The target is a DUF4936 domain-containing protein from Burkholderiales, and the sequence used here may be a single domain of it. The binder, an antibody Fv, sits on a mostly helical surface bordered by loops and a short stretch of strand.

Target sequence: MRELFIYYRAKAGDAEALSAAVLAAQALLQSAWPGLQARLLRRPDSRDEHHTWMETYAFAPHGIDDTLARQIEAQLAAVLAPWIVGPRHCEGFVPCAS

Starting design: VH: QVQLVQSGAEVKKPGSSVKVSCKASGYTSKIAFTSWVRQAPGQGLEYLGIIDIPAGFTNYNEKFKGRVTITADKSTSTAYMELSSLRSEDTAVYYCARTDFNLGPGPSSKFVWGQGTMVTVSS VL: DVVMTQSPLSLPVTLGQPASISCRSSQSLLNSNGINLLYWFQQRPGQSPRRLIYEVSNRDSGVPDRFSGSGSGTDFTLKISRVEAEDVGVYYCMQTRHYPQTFGQGTKLEIK

Predicted starting complex, target first:
Amino acid sequence: MRELFIYYRAKAGDAEALSAAVLAAQALLQSAWPGLQARLLRRPDSRDEHHTWMETYAFAPHGIDDTLARQIEAQLAAVLAPWIVGPRHCEGFVPCAS
Amino acid sequence: QVQLVQSGAEVKKPGSSVKVSCKASGYTSKIAFTSWVRQAPGQGLEYLGIIDIPAGFTNYNEKFKGRVTITADKSTSTAYMELSSLRSEDTAVYYCARTDFNLGPGPSSKFVWGQGTMVTVSS
Amino acid sequence: DVVMTQSPLSLPVTLGQPASISCRSSQSLLNSNGINLLYWFQQRPGQSPRRLIYEVSNRDSGVPDRFSGSGSGTDFTLKISRVEAEDVGVYYCMQTRHYPQTFGQGTKLEIK
């Protein structure tokens, strides 16, 4: 099943505001899409006073198809617009183990 | 303030279909979902399905898959739920509920219910 | 489907006294970010439901602070510190962690 990974950079000073907004948006998406799994992670250390953030998404039982992937990316880009530095990178992966 | 106004009560015969509308007024966000829930007389709440307003993507409760169709008209801010092959046990009040995500002071979501639409199925 | 079990189903309370409603799920409602996707709704007589609490403990705008929610995993509680006359109605918990979304059976709160 295809999973979606979205990563980007933001100023380290904005970490609390960014995480609160993304976590709230992810919980909202899960309430609309039961079975959607969503996570927000970041690298533990900053570089040049910026963090690298990662959002992950998986959807049981069908995986993340192209339509759902575009919707998730667009919605979270709108949420993140105040904080993003540079591009958001969006990539699909499949689990190698069952 | 978002308000949801549903279409009026309906009386239907078994085997027919019903289509209930749910019009949103007031502010709506770009991240919005409309769900449909029903309540049989004297009973609890039962989930039917949901539509992502911007993309039109739907997710249905499997119990109703094949009989329920949820659509939206973004230009009129109206969602629709159609239930086909009606049976007497489909007699219920049908509610729409809308969730909007807001980035105002602190990110939050708003959850608003419509007034309900009584659908009576009798032979 | 995830079964949501409320207790009690009928709750007579004296005005000004506390009330407590339990909701238990058949599966954990914890998501991968450590958030429990559990919600509380109130339905006053003759009215549509309204959301009181989202994600276990967060009150919606306009909800009095006498309402509070707690719990984690599979066990959740809604408390009303001092019941008022306008609190009469049916209270539902709902989960959105698992497909499909499911509600508890409801708890009817009445004034003795």
């Amino acid at each position: 099943m295809r999973e979606l990974f979205i990563y980007y950079r933001a100023k380290a000073g904005d970490a609390e505001a960014l995480s609160a907004a993304v976590l709230a948006a992810q919980a909202l998406l899960q309430s609309a899409w039961p079975g959607l799994q969503a996570r927000l992670l970041r690298r533990p250390d900053s570089r040049d006073e910026h963090h690298t953030w990662m959002e992950t998404y998986a959807f049981a039982p069908h995986g993340i198809d192209d339509t759902l992937a575009r919707q998730i990316e667009a919605q979270l880009a709108a949420v993140l617009a105040p904080w993003i530095v540079g591009p958001r990178h969006c990539e699909g992966f499949v689990p190698c183990a069952s | 303030q978002v308000q949801l106004v549903q279409s009026g009560a309906e009386v239907k015969k078994p085997g027919s279909s019903v289509k209930v509308s749910c019009k949103a007024s007031g502010y709506t966000s770009k991240i919005a979902f409309t769900s449909w829930v029903r309540q049989a007389p004297g009973q609890g709440l039962e989930y039917l399905g949901i539509i992502d307003i911007p993309a039109g993507f739907t997710n249905y409760n499997e119990k109703f898959k094949g009989r329920v169709t949820i659509t939206a008209d973004k230009s009129t801010s109206t969602a629709y739920m159609e239930l086909s092959s009606l049976r007497s046990e489909d007699t219920a009040v049908y509610y729409c509920a809308r969730t909007d995500f807001n980035l105002g002071p602190g990110p939050s979501s708003k959850f608003v219910w419509g007034q309900g639409t009584m659908v009576t199925v009798s032979s | 489907d995830v079964v949501m079990t409320q207790s009690p189903l009928s709750l007579p309370v004296t005005l000004g006294q506390p009330a407590s409603i339990s909701c238990r799920s058949s599966q954990s409602l914890l998501n991968s970010n450590g958030i429990n996707l559990l919600y509380w709704f109130q339905q006053r007589p003759g009215q549509s439901p309204r959301r009181l609490i989202y994600e276990v403990s967060n009150r919606d705008s306009g909800v009095p602070d006498r309402f509070s929610g707690s719990g984690s995993g599979t066990d959740f509680t809604l408390k009303i510190s001092r019941v008022e006359a306008e609190d009469v109605g049916v209270y539902y918990c709902m989960q959105t962690r698992h497909y499909p979304q499911t509600f508890g059976q409801g708890t009817k709160l009445e004034i003795k």

All structures and binding effects described here are computed, not measured. Binder residues carry the prefix H: for the heavy chain or L: for the light chain, and target residues carry none. Numbering runs sequentially along each chain.

The site combines hydrophobic residues, including Leu28, Leu29, Ala32, Trp33 and Leu68, with polar ones such as Gln26, Gln30, Ser31, Gln71 and Gln75. Each variant is compared with the working design, the best one up to that point.

## Variant 1: H:Lys30→Thr and H:Phe57→Leu

These swaps, in CDR-H1 and CDR-H2 respectively, are together predicted to stabilize the complex greatly. The lysine has no steady partner, whereas H:Thr30 rests against target Ala78. H:Leu57 keeps the phenylalanine's contacts with Trp33 and Leu68 and adds Thr67, and H:Ile31 now reaches Leu28. A compact, branched side chain may fit beside Trp33 better than a flat ring, but either swap could account for the gain. Both enter the working design.

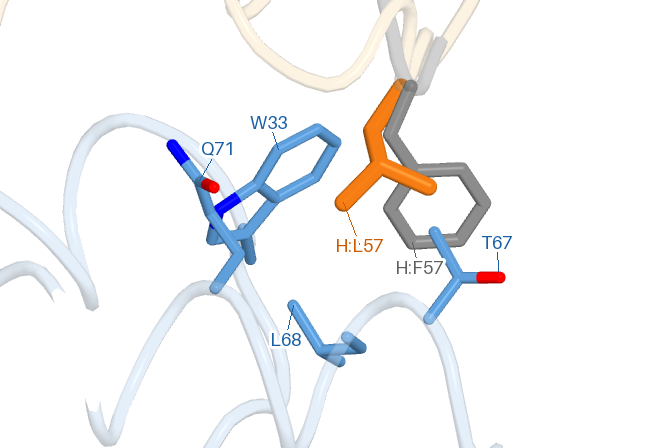
H:Phe57→Leu, with the old side chain in gray, the new one in orange, and target Trp33, Thr67, Leu68 and Gln71 in blue. These views use one predicted model apiece and draw its polar contacts as dashes; only those that persist from model to model count as bonds in the text.

## Variant 2: H:Asp52→Gly

Removing this CDR-H2 side chain is predicted to impair binding severely. In the working design, H:Asp52 hydrogen-bonds to target Gln71 and Gln75, which lie about a helical turn apart. A carboxylate is a good acceptor for glutamine amides, and glycine offers no substitute while also making the loop more flexible. The variant cannot be placed reliably on the target, so this explanation rests on the old contacts. Aspartate stays.

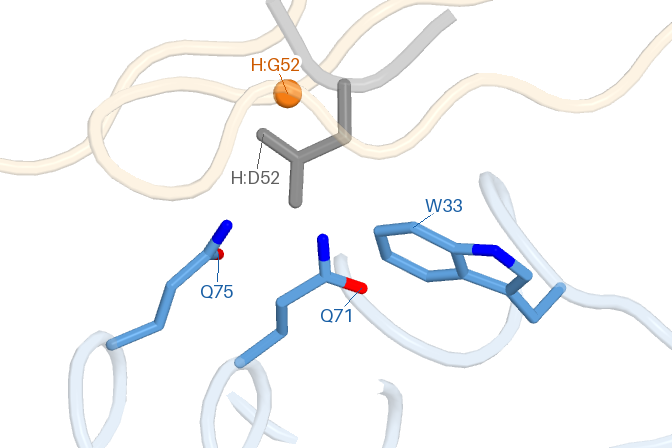
H:Asp52→Gly beside target Trp33, Gln71 and Gln75.

## Variant 3: H:Leu57→Trp

Tryptophan at this CDR-H2 position is predicted to destabilize the complex strongly. It still touches target Trp33 and Leu68, and it gives up Thr67 to reach Phe59 and His62. Other packing is lost, however: H:Ile31 against Leu28, H:Asp52 against Gln71, and H:Asn59 against Trp33. The bulky indole seems to find new partners at its neighbours' expense, and the working design keeps leucine.

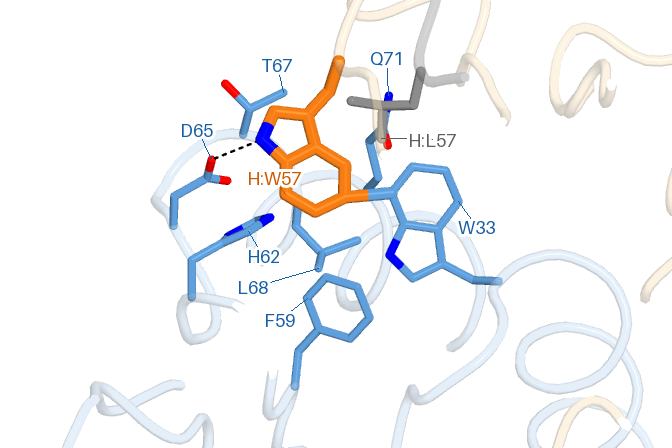
H:Leu57→Trp among target residues including Trp33, Phe59, His62, Thr67 and Leu68.

## Variant 4: H:Ile31→Lys and H:Asp52→Ser

Changing CDR-H1 and CDR-H2 in this way is predicted to impair binding greatly. H:Ile31 lies against target Leu28 and Gln75, so lysine would bring a charge to a partly hydrophobic spot. Serine is probably too short to span Gln71 and Gln75 as aspartate does. No dependable bound structure emerges, the effects cannot be separated, and neither swap is kept.

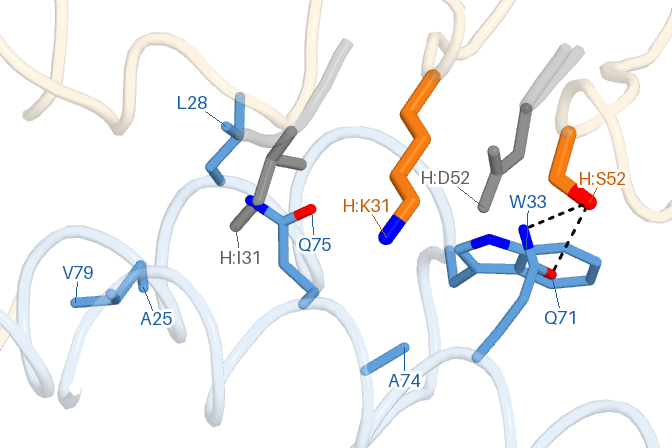
H:Ile31→Lys and H:Asp52→Ser, with nearby target residues including Leu28, Trp33, Gln71 and Gln75.

## Variant 5: L:Asn33→Tyr

This CDR-L1 swap is predicted to destabilize the complex by a wide margin. The asparagine nestles against target Leu23 and Arg39 and hydrogen-bonds to Gln26 and the backbone of Ala38 and Leu40. Its small amide can both donate and accept at close range, a geometry that a long aromatic side chain is unlikely to reproduce. Where the tyrosine would sit is uncertain, and asparagine is retained.

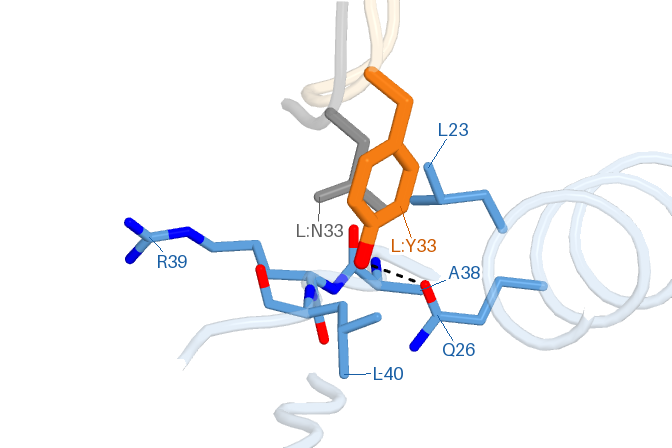
L:Asn33→Tyr next to target Leu23, Gln26, Ala38, Arg39 and Leu40.

## Variant 6: H:Ile31→His

Histidine in this part of CDR-H1 is predicted to impair binding sharply. The variant's own contacts are unresolved, but a flat, polar ring is plausibly a poor replacement for isoleucine against target Leu28 and Gln75. Unlike variant 4, this one shows that the position is sensitive by itself. The working design is unchanged.

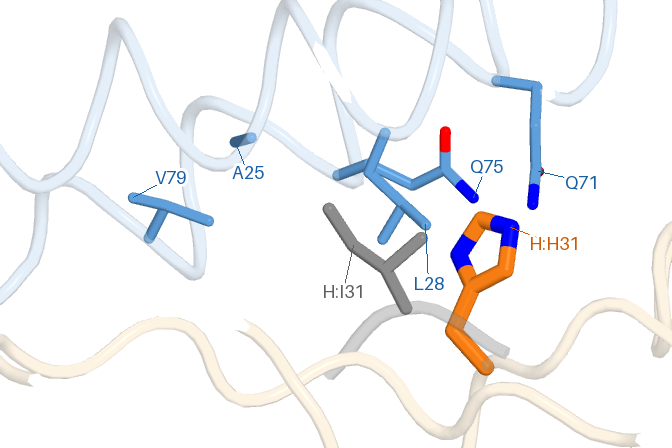
H:Ile31→His laid onto the earlier design's pose, near target Ala25, Leu28, Gln71, Gln75 and Val79.

## Variant 7: H:Pro107→Tyr

Placing tyrosine here in CDR-H3 is predicted to improve binding. Proline touches target Ala20 and Ala21, and tyrosine covers both while extending along the helix to Ala24. Alanines leave a low, open surface that can suit a broad ring. H:Thr30 also gains contact with Val79, and H:Leu103 with Pro82, so small adjustments elsewhere may contribute. H:Tyr107 is carried forward.

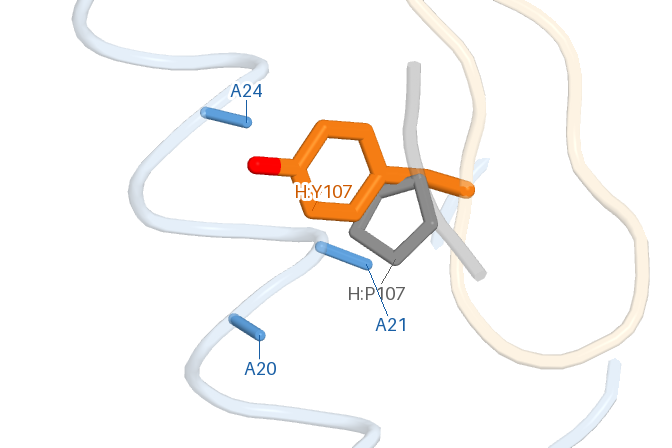
H:Pro107→Tyr alongside target Ala20, Ala21 and Ala24.

## Variant 8: L:Thr96→Ser and L:Gln101→Leu

This pair of CDR-L3 swaps is predicted to destabilize the complex greatly. Beforehand, L:Thr96 hydrogen-bonds to target Ser31, and L:Gln101 to the backbone of the same residue. Afterwards the serine still touches Ser31 and the leucine still touches Pro34, but the hydrogen bonds are gone. In the heavy chain, H:Thr30 loses Ala78 and Val79, and H:Ile31 loses Leu28. The polar contacts may therefore help seat the whole Fv, though neither swap can be blamed alone. Both are dropped.

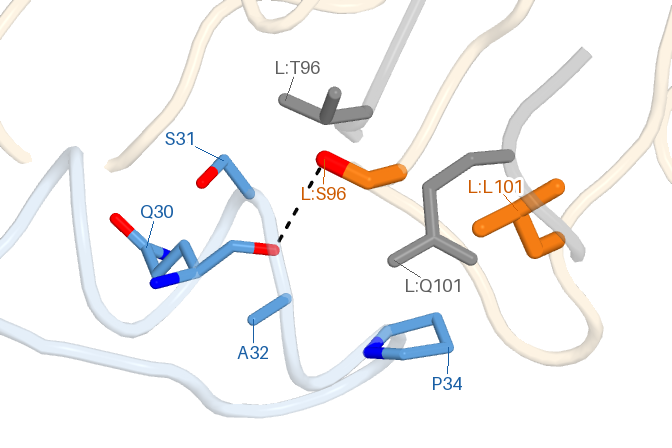
L:Thr96→Ser and L:Gln101→Leu with target Gln30, Ser31, Ala32 and Pro34.

## Variant 9: H:Phe33→Val and L:Asn33→Trp

Shrinking a CDR-H1 side chain while enlarging one in CDR-L1 is predicted to impair binding severely. H:Phe33 covers the hydrophobic patch of target Leu28, Leu29, Ala32 and Trp33, which valine would probably fill only in part. Tryptophan, like tyrosine in variant 5, is unlikely to preserve the hydrogen bonds of L:Asn33. With no trustworthy model of this complex, both explanations remain tentative. The variant is set aside.

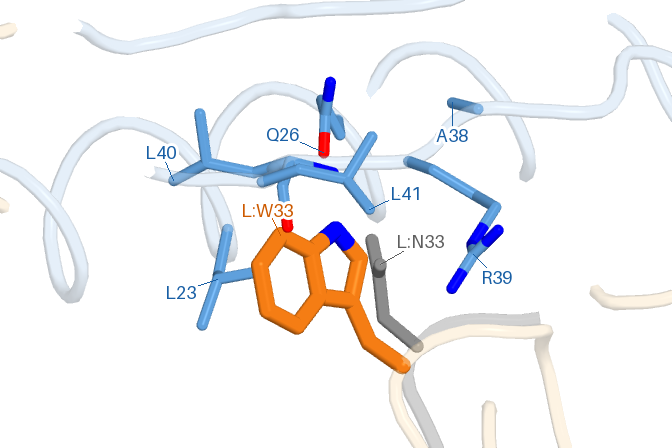
L:Asn33→Trp laid onto the earlier design's pose, beside target Leu23, Gln26 and Ala38 through Leu41.

## Variant 10: H:Leu103→Ile and L:Asn31→Thr

Made together, these swaps in CDR-H3 and CDR-L1 are predicted to stabilize the complex. Isoleucine keeps leucine's contacts with target Val79 and Pro82 and adds Trp83, suggesting that its branching suits this hydrophobic corner. L:Thr31 stays against Gln30 but lacks the asparagine's hydrogen bond. Next door, L:Ser32 now touches Gln37 and hydrogen-bonds to it through both backbone and side chain.

There are losses too: H:Thr30 leaves Val79, H:Ile31 leaves Leu28, and L:Asn33 no longer bonds to the Leu40 backbone. The net gain belongs to the pair, and both swaps join the working design.

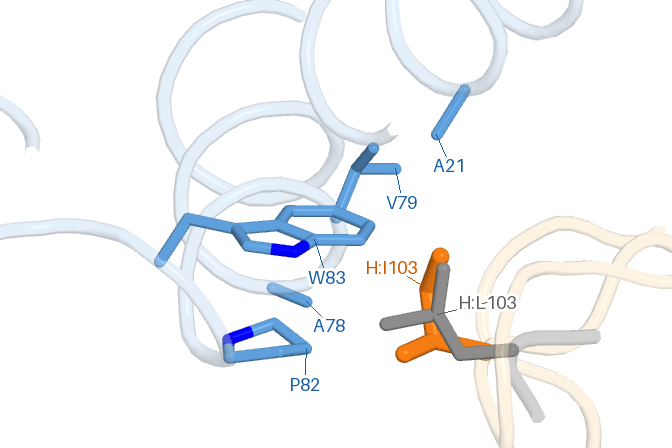
H:Leu103→Ile near target Ala21, Ala78, Val79, Pro82 and Trp83.

## Variant 11: H:Asp52→Tyr

An aromatic ring at this CDR-H2 position is predicted to destabilize the complex severely. The aspartate fits against target Trp33 and Gln71 while bonding to Gln71 and Gln75. Tyrosine yields no reliable arrangement, and it may crowd this space. Since glycine also fares badly, the simplest shared explanation is loss of the carboxylate. H:Asp52 remains.

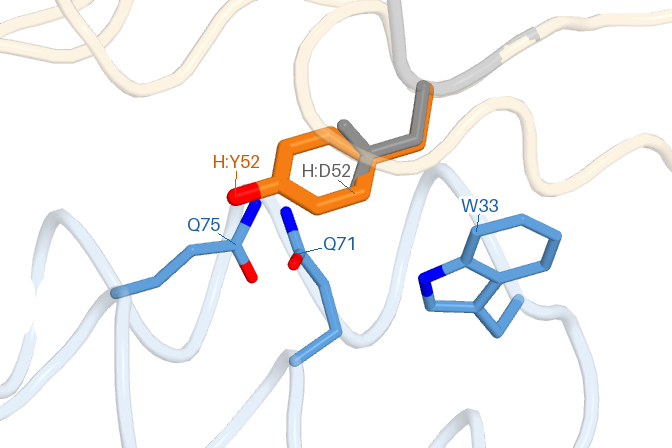
H:Asp52→Tyr laid onto the earlier design's pose, with target Trp33, Gln71 and Gln75.

## Variant 12: H:Ile103→Leu and L:Thr96→Asn

Restoring leucine in CDR-H3 while putting asparagine in CDR-L3 is predicted to impair binding greatly. The swaps replace the isoleucine lying against target Val79, Pro82 and Trp83 and the threonine bonded to Ser31, and the new contacts cannot be assigned with confidence. Earlier working designs accommodate H:Leu103, which casts suspicion on the asparagine without isolating it. Neither swap is adopted.

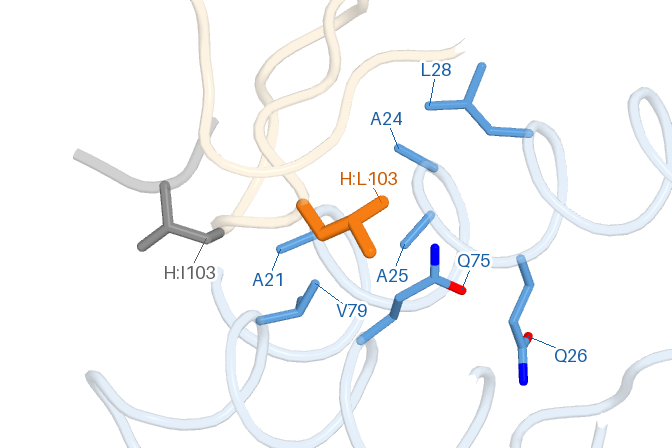
H:Ile103→Leu laid onto the earlier design's pose, among target residues including Ala21, Ala25, Leu28 and Val79.

## Variant 13: H:Phe33→Trp and H:Ile50→Leu

These swaps in CDR-H1 and CDR-H2 are predicted to impair binding. The tryptophan keeps target Leu28 and Ala32 but loses the phenylalanine's contacts with Leu29 and Trp33. H:Leu50 keeps Ala32 and adds Trp33, which H:Asp52 no longer touches. H:Thr30 regains Val79 and H:Asn59 bonds to the Ala32 backbone, yet these gains do not compensate. The larger ring may fit the patch less well, although its effect is not tested alone. The working design stands.

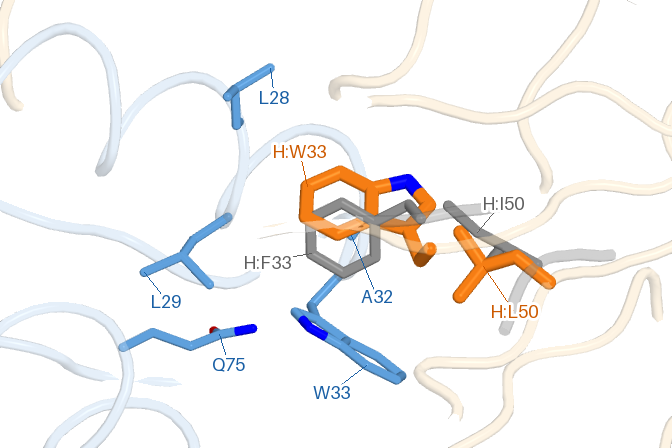
H:Phe33→Trp and H:Ile50→Leu with target Leu28, Leu29, Ala32, Trp33 and Gln75.

## Variant 14: H:Leu57→Tyr and H:Ile103→Leu

This combination of CDR-H2 and CDR-H3 swaps is predicted to destabilize the complex strongly. Tyrosine holds on to target Trp33 and Thr67 but loses Leu68 and Gln71. H:Leu103 touches Ala78 and Val79, leaving Pro82 and Trp83. The binder shifts on the target, separating H:Asn59 from Trp33, H:Phe101 from Val79, and H:Tyr107 from Ala20. As in variant 3, a ring in place of H:Leu57 may disturb the fit, though the other swap could share the cost. Both are discarded.

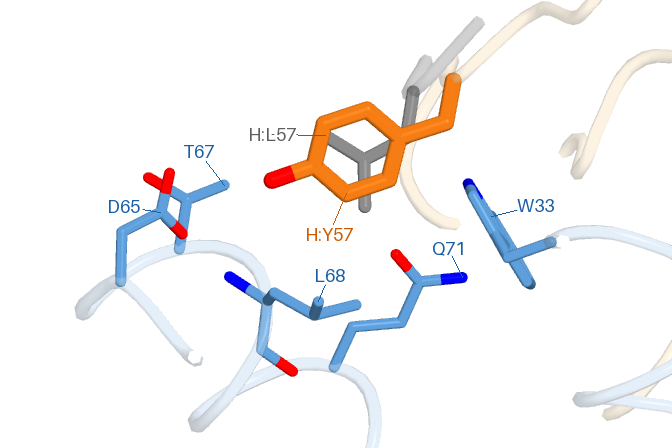
H:Leu57→Tyr beside target Trp33, Asp65, Thr67, Leu68 and Gln71.

## Variant 15: L:Thr96→Lys

Lysine at this CDR-L3 position is predicted to impair binding sharply. Threonine both touches and hydrogen-bonds to target Ser31, and a long, charged side chain probably cannot do the same in so short a space. The variant has no well-defined placement to confirm this. Threonine is kept.

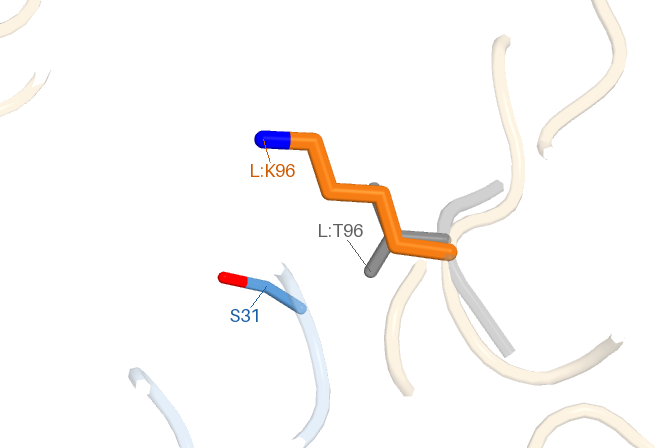
L:Thr96→Lys next to target Ser31.

## The final design

The best design overall is variant 10. It differs from the start by H:Lys30→Thr, H:Phe57→Leu, H:Leu103→Ile, H:Pro107→Tyr and L:Asn31→Thr. Together these swaps are predicted to improve binding greatly, and the interface is modelled with confidence.

Final sequence: VH: QVQLVQSGAEVKKPGSSVKVSCKASGYTSTIAFTSWVRQAPGQGLEYLGIIDIPAGLTNYNEKFKGRVTITADKSTSTAYMELSSLRSEDTAVYYCARTDFNIGPGYSSKFVWGQGTMVTVSS VL: DVVMTQSPLSLPVTLGQPASISCRSSQSLLTSNGINLLYWFQQRPGQSPRRLIYEVSNRDSGVPDRFSGSGSGTDFTLKISRVEAEDVGVYYCMQTRHYPQTFGQGTKLEIK

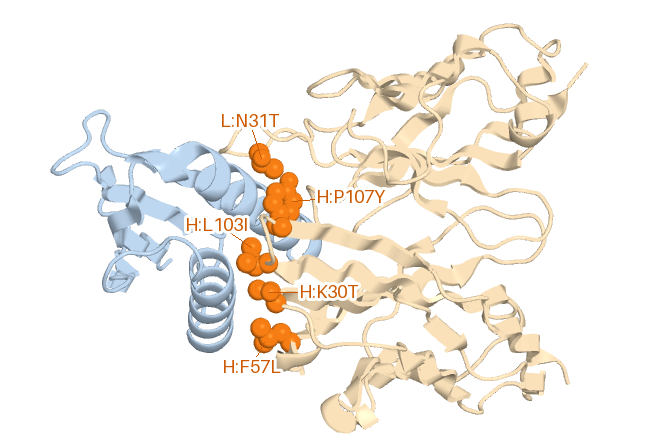
The whole final complex, with the target in pale blue, the binder in pale orange, and side chains that differ from the start as orange spheres.

## What this target wants

The predictions favor a heavy chain that covers the hydrophobic surface with closely fitted side chains. H:Phe33 lies on the patch around target Leu28 and Ala32, with H:Ile31 nearby against Gln75, and aliphatic H:Leu57 sits beside Trp33 and Leu68. In CDR-H3, the rings of H:Phe101 and H:Tyr107 cover the alanine-rich helix, while H:Ile103 reaches Val79, Pro82 and Trp83. Support for H:Phe33 and H:Ile103, as for H:Thr30 and L:Thr31, comes only from paired swaps, and H:Phe101 is never varied.

At the polar contacts, the predictions favor short hydrogen-bonding side chains: H:Asp52 for Gln71 and Gln75, L:Asn33 for the backbone at Ala38, and L:Thr96 for Ser31. They argue against aromatic rings in place of H:Asp52, H:Leu57 or L:Asn33, against stripping the side chain from H:Asp52, and against histidine for H:Ile31 or lysine for L:Thr96. Added bulk is favored over the open alanine surface, where it extends the interface without costing existing contacts.